Scientist: This site on a DUF3168 domain-containing protein mixes greasy strand side chains with polar and charged loops, so a binder has to cover the first while satisfying the second. Ours is a nanobody, numbered sequentially rather than by an antibody scheme.

The target is: MTLSDIRDYIETLTQGTVYVGPIPDKPEKIVGVYNSKHQHVYKVAIGGPQLESYGTKYVTLLVHWNKSQRETEKAGKALFEAVRATRNATVNDETIKFILPVYELQDIGVDDFGIYEMVIELAVIFEKKGNKDEE

The starting nanobody is: QVQLVESGGGLVQAGGSLRLSCAASGFTSKHLVMYWYRQAPGKEREWVAAIQTSSGATEYADSVKGRFTISRDNAKNTVYLQMNSLKPEDTAVYYCYVDEKGDYWGQGTQVTVSA

Folding the sequences together gives this model.
Amino acid sequence: MTLSDIRDYIETLTQGTVYVGPIPDKPEKIVGVYNSKHQHVYKVAIGGPQLESYGTKYVTLLVHWNKSQRETEKAGKALFEAVRATRNATVNDETIKFILPVYELQDIGVDDFGIYEMVIELAVIFEKKGNKDEE
Amino acid sequence: QVQLVESGGGLVQAGGSLRLSCAASGFTSKHLVMYWYRQAPGKEREWVAAIQTSSGATEYADSVKGRFTISRDNAKNTVYLQMNSLKPEDTAVYYCYVDEKGDYWGQGTQVTVSA
Repeated sequence: MTLSDIRDYIETLTQGTVYVGPIPDKPEKIVGVYNSKHQHVYKVAIGGPQLESYGTKYVTLLVHWNKSQRETEKAGKALFEAVRATRNATVNDETIKFILPVYELQDIGVDDFGIYEMVIELAVIFEKKGNKDEE
Repeated sequence: QVQLVESGGGLVQAGGSLRLSCAASGFTSKHLVMYWYRQAPGKEREWVAAIQTSSGATEYADSVKGRFTISRDNAKNTVYLQMNSLKPEDTAVYYCYVDEKGDYWGQGTQVTVSA
């Protein structure tokens, strides 16, 4: 599961333009998708789970919206609820099983250009691929 | 050293209830996602429930929604699985799991639901 896979999925949930990594500061209605700092530690498979184990990817969404706090809060809440409703979403041959917020939706105020921003911290739970179809 | 210790399994009649515990130690992350899995005889291990320990957000497998409740006690780094309206098909070894700096599994606790 890559950050680009997650960006592609988030694009289906918002009317904003979605970027991986650094966002332009001046345009409105932007969502940035970042690897969360909760870092990845390389996993050493020690008797690791077999076919149906889940992986976890920590992601930060920066909702960089417009000069209206009310519209920004509405956009942030809509995206927050949409990610929480995720179940078995297929994107780029990956499966997102569900998404768990790390915190409640965070209002981080306004930037130097008068643009209101919100932050969504997520644990994206995805299915690690087995080798084949099982039935 | 990361450790997961399950407890609370046992034998119960159909329709009964059990409460499982998973005590976690040695973790440094405050954003831990803790999972319950189960494995019935002759079946593959399947996911049951998950909780994000900092937010309290939860998710359940469809087969247990409305009957099972996952909860947490962050002061004790312990997660619980309250299992109500148990059915014979809930019979399995229940495992606690964490994906942090590797895959960490508990030893499992047996739950047996008799008709």

Colleague: All the structures and binding effects here are computed, not measured. Each variant is compared with the template, the best design so far.

Scientist: How does Gln52→Phe, in CDR2, affect the favourability of binding?

Colleague: It goes down sharply in the prediction. Gln52 rests against the target's Leu100 and Val102, and with phenylalanine no reliable pose emerges. Those neighbours are hydrophobic, so the trouble may be the ring's rigid bulk.

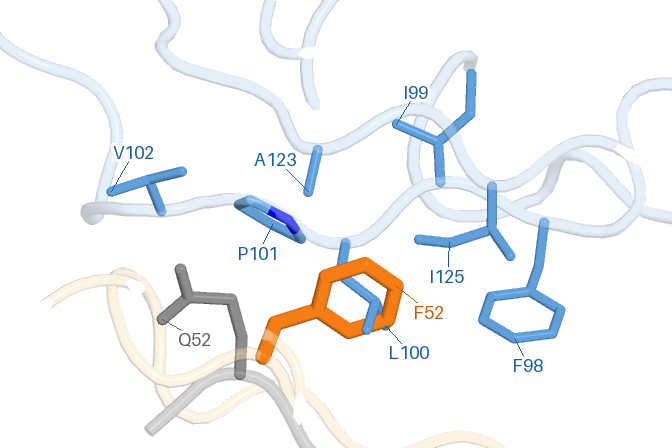
Gln52→Phe is overlaid on the template's pose, with the old side chain gray, the new one orange and target residues, including Leu100 and Val102, blue. Throughout, dashed lines are the polar contacts of just the one model drawn; the discussion ignores those that don't recur across predictions.

Scientist: Does His31→Leu, in CDR1, lose or gain affinity?

Colleague: It loses a great deal of predicted affinity. His31 lies against the target's His38, Val102 and Tyr103, hydrogen-bonding to Tyr103 and, through backbone, to Tyr58. The variant cannot be placed confidently, perhaps because leucine offers neither a flat ring nor side-chain hydrogen bonds.

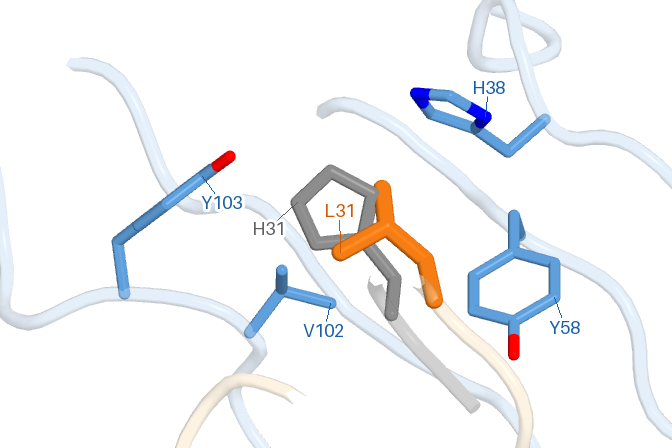
His31→Leu is shown with target His38, Tyr58, Val102 and Tyr103.

Scientist: What do Ala57→Ser in CDR2 and Gly102→Arg in CDR3 together do to affinity?

Colleague: They lower it greatly in the model, leaving the pose uncertain. Ala57 touches the target's Leu100 and Pro101, while Gly102 has no steady partner. A hydroxyl may suit that nonpolar patch poorly, or arginine may crowd CDR3, but the effects cannot be separated.

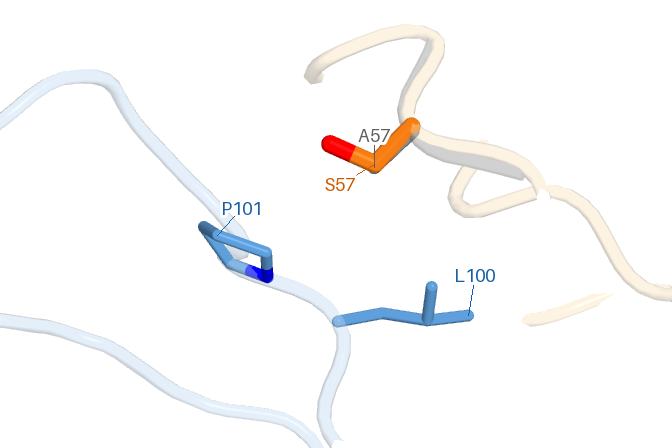
Ala57→Ser is shown beside target Leu100 and Pro101.

Scientist: Describe the change from Asp99→Pro, in CDR3.

Colleague: Predicted affinity falls. Asp99 hydrogen-bonds to the backbone of the target's Thr56, and the variant has no dependable pose. Proline removes a polar group and restricts the backbone, which could reshape the loop.

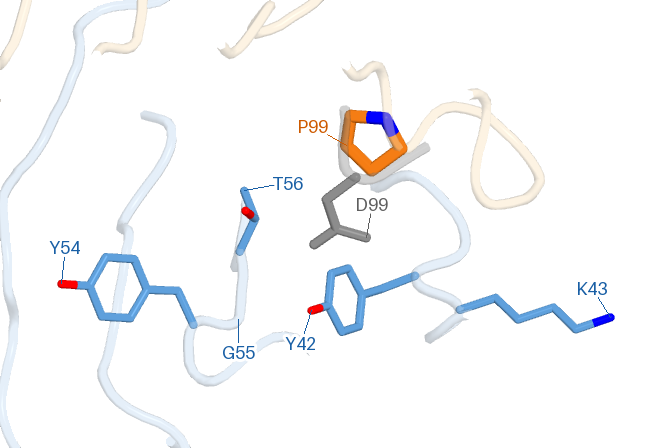
Asp99→Pro is shown with target Tyr42, Tyr54 and Thr56.

Scientist: Say we put His31→Asp into CDR1. Gain, loss, or no real change?

Colleague: A predicted loss. No trustworthy pose replaces the one with histidine against the target's His38, Val102 and Tyr103. Since both leucine and aspartate do worse, I infer that this spot favors a ring that can also hydrogen-bond.

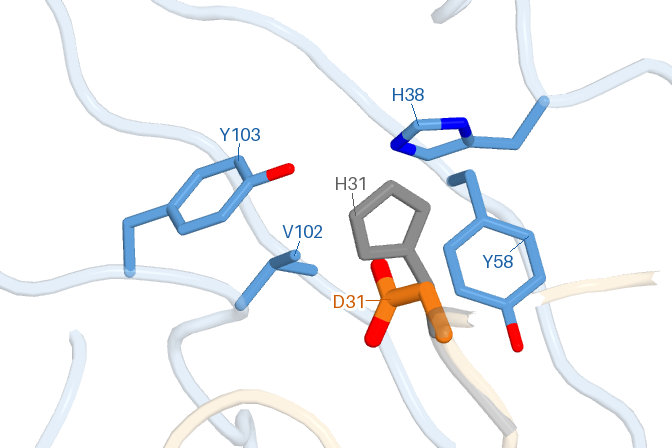
His31→Asp is overlaid on the template's pose, near target His38, Val102 and Tyr103.

Scientist: How is binding affected by Lys101→Glu, in CDR3?

Colleague: It is computed to become less favourable, with no secure pose. Lys101 makes no lasting target contact, so contacts don't explain this. Reversing the charge might alter the loop's shape or its longer-range electrostatics.

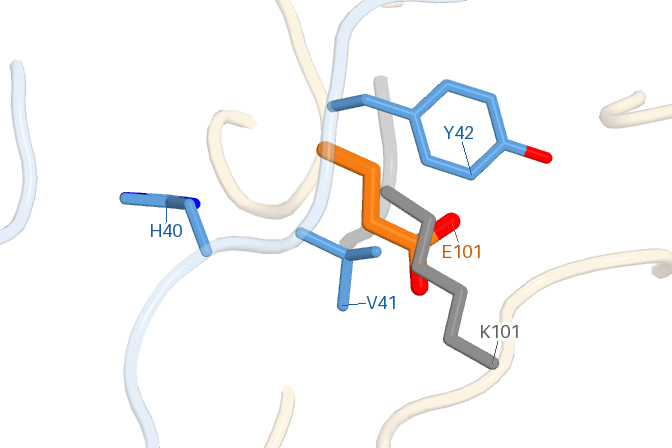
Lys101→Glu is shown with target His40, Val41 and Tyr42.

Scientist: Does a variant with Tyr35→Phe in CDR1 and Asp103→Glu in CDR3 lose or gain affinity?

Colleague: It gains predicted affinity and becomes the template. Phe35 still meets the target's Tyr54 and Ile125 but gives up the hydrogen bond to Thr56. Glu103 keeps the salt bridge to the target's Lys128, adding contact with Gln50 and a hydrogen bond to Ser53. Its extra methylene plausibly provides the reach, though neither swap can take the credit alone.

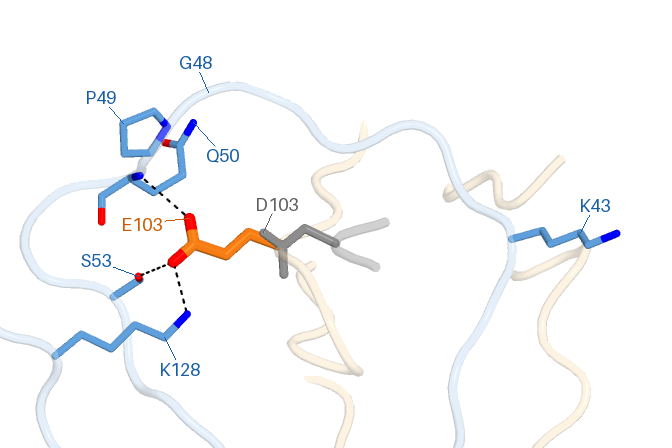
Asp103→Glu is shown with target Gln50, Ser53 and Lys128.

Scientist: What does Gln52→Ser, together with Glu103→Asp, do to affinity?

Colleague: It lowers predicted affinity steeply, and the pose is unresolved. Both side chains get shorter. Serine may fall short of the target's Leu100 and Val102, and aspartate may lose glutamate's reach to Gln50 and Ser53. Either could contribute.

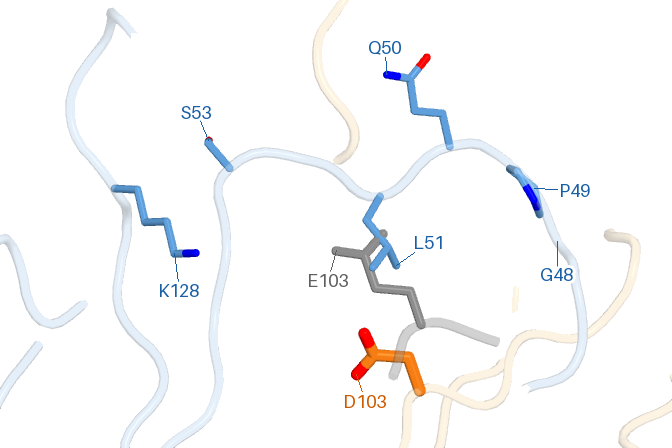
Glu103→Asp is shown near target Gln50, Ser53 and Lys128.

Scientist: Describe the change from Gln52→Met.

Colleague: Predicted affinity rises, and the swap carries forward. Like glutamine, methionine lies against the target's Leu100 and Val102. Being nonpolar, flexible and unbranched, it probably suits them without phenylalanine's bulk. Elsewhere, binder Asp99 gains contact with target Tyr42, while binder His31 loses a hydrogen bond to target His38 and binder Ser55 stops pressing on Val102.

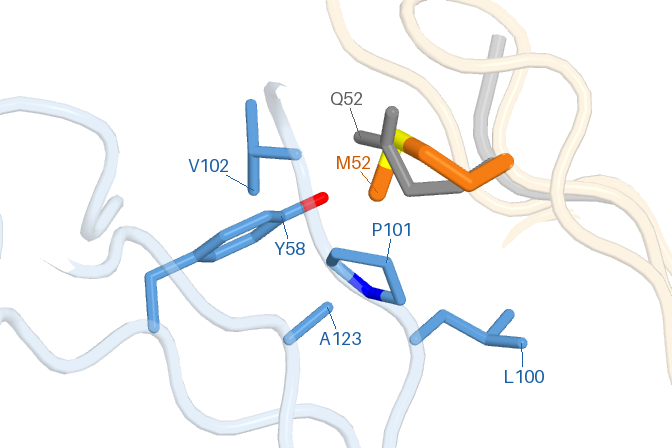
Gln52→Met is shown with target Tyr58, Leu100 and Val102.

Scientist: Say we introduce Met34→Ile in CDR1. Gain, loss, or no real change?

Colleague: No real change is predicted, so the template stays. Neither side chain has a steady contact with the target, and one hydrophobic residue replaces another.

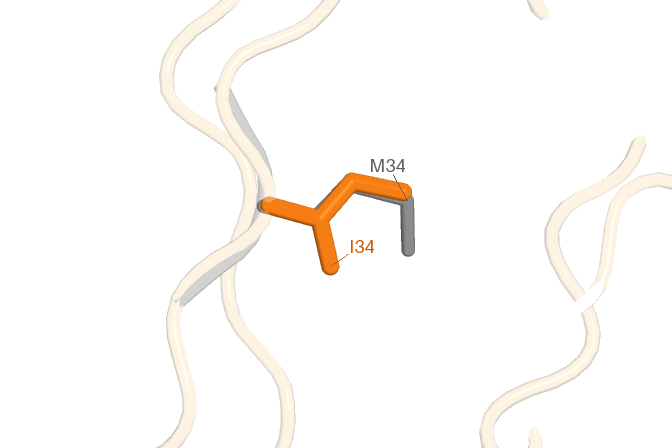
Met34→Ile is shown with no target residue close enough to draw.

Scientist: How does Thr58→Leu, in CDR2, affect the favourability of binding?

Colleague: It is essentially unaffected in the model, and threonine stays. Either residue only grazes the target's Leu100. Binder His31 loses its backbone hydrogen bond to target Tyr58, and binder Ala57 and Glu100 lose contact with target Pro101 and His40 respectively, without evident cost.

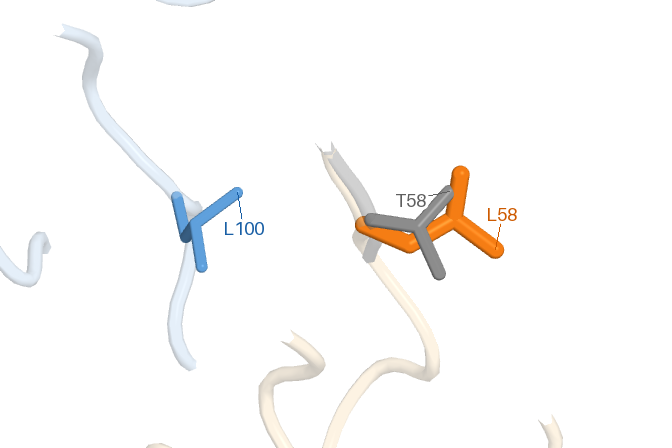
Thr58→Leu is shown beside target Leu100.

Scientist: With Ile51→Leu in CDR2 and Glu100→Pro in CDR3, is affinity lost or gained?

Colleague: A large loss is predicted, with no convincing pose. Ile51 only brushes the target's Leu100, while Glu100 leans on its His40. Proline could distort CDR3, or leucine could disturb the nanobody's own packing, and this pair doesn't tell us which.

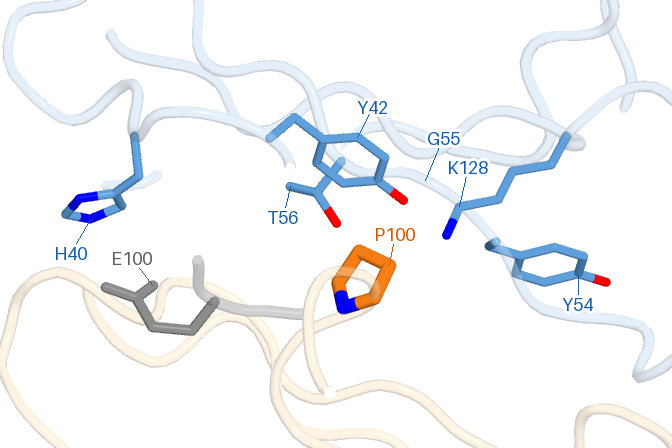
Glu100→Pro is overlaid on the template's pose, with target His40 and Tyr42.

Scientist: What does Gly102→Ala, in CDR3, do to affinity?

Colleague: It raises modelled affinity and joins the template. Glycine skims the target's Lys43 and alanine skims its Tyr42, so direct contact explains little. Elsewhere, binder Met52 reaches target Tyr58, and target Arg87 gains a backbone hydrogen bond with binder Tyr60 and a salt bridge with binder Asp62. A small methyl group may steady the loop and adjust how the nanobody sits.

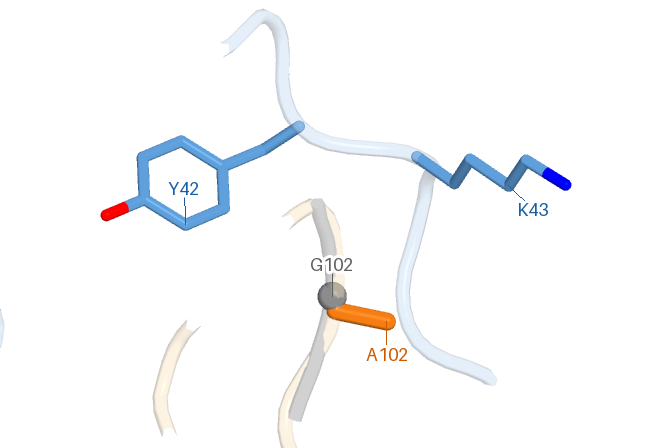
Gly102→Ala is shown with target Tyr42 and Lys43.

Scientist: Describe the change from Thr58→Val.

Colleague: Predicted affinity holds steady, and the template is unchanged. Valine is about threonine's size and has the same marginal contact with the target's Leu100. As with leucine, losing the hydroxyl seems to matter little.

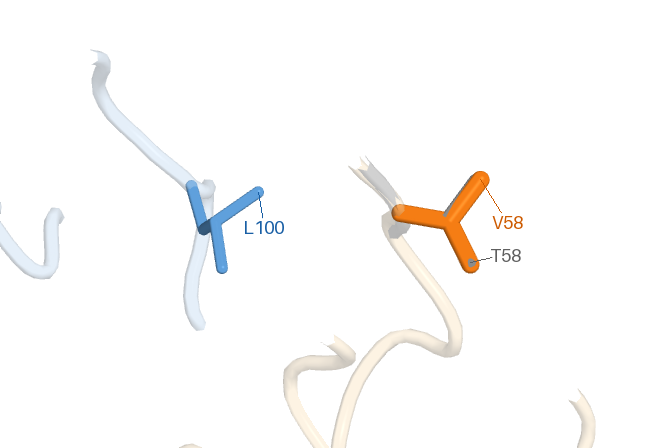
Thr58→Val is shown beside target Leu100.

Scientist: Say we make Phe35→Ser in CDR1. Gain, loss, or no real change?

Colleague: A predicted gain, making this the template. Phenylalanine sits against the target's Tyr54 and Ile125, whereas serine has no steady contact. Binder Val33 also loses target Leu100, and binder Asp99 loses its bond to the target's Thr56 backbone.

In exchange, target Glu52 forms a salt bridge with binder Arg45 and is no longer near the like charge of binder Glu44. Binder Tyr97 hydrogen-bonds to target Ser53, and binder Glu103 picks up packing against target Gln50. Removing the ring may let the nanobody settle toward that polar loop.

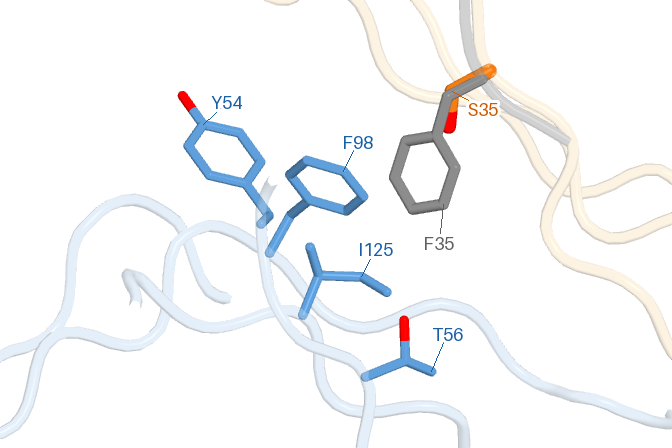
Phe35→Ser is shown with target Tyr54, Thr56, Phe98 and Ile125.

Scientist: How does Asp99→Trp, in CDR3, affect the favourability of binding?

Colleague: It drops sharply in the prediction. In this template, Asp99 both touches and hydrogen-bonds to the target's Tyr42. Tryptophan merely brushes the target's Gln39, His40, Tyr42 and Thr56. Binder Val33 regains target Leu100, but binder Arg45, Met52 and Tyr97 lose their links to target Glu52, Tyr58 and Ser53 respectively. The large ring probably shifts the whole fit.

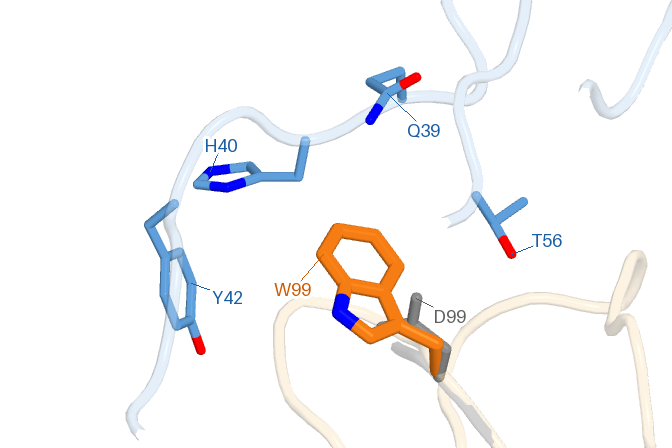
Asp99→Trp is shown with target Gln39, His40, Tyr42 and Thr56.

Scientist: Which design comes out best?

Colleague: The one carrying Tyr35→Ser, Gln52→Met, Gly102→Ala and Asp103→Glu, which is predicted to bind far better than the start.

Its sequence is: QVQLVESGGGLVQAGGSLRLSCAASGFTSKHLVMSWYRQAPGKEREWVAAIMTSSGATEYADSVKGRFTISRDNAKNTVYLQMNSLKPEDTAVYYCYVDEKAEYWGQGTQVTVSA

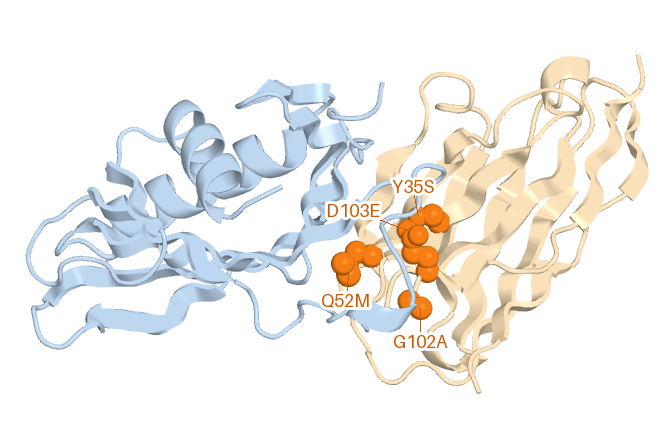
The final complex shows the target in pale blue and the binder in pale orange, with side chains that differ from the start as orange spheres.

Scientist: So what does this target want from a binder?

Colleague: The predictions favor a flexible, nonpolar side chain at binder position 52, against the target's Tyr58, Leu100 and Val102, and histidine at 31, against its His38 and Tyr103. They favor small residues at 35 and 102, serine and alanine, apparently for their effects on contacts elsewhere. In CDR3, Asp99 suits the target's Tyr42, and Glu103 reaches its Gln50, Ser53 and Lys128, though that swap's benefit is never isolated.

Binder Trp47 and Ala50 cover target Phe98, and binder Glu59 and Asp62 pair with target Arg87, but no variant tests these positions. Binder positions 34 and 58 tolerate the swaps tried without gaining from them.

The predictions argue against bulky rings at binder positions 52 and 99, proline at 99, leucine or aspartate at 31, and charge reversal at 101. Ser52, Ser57, Arg102, Leu51 and Pro100 in the binder also deserve caution, although each fares badly only as part of a pair.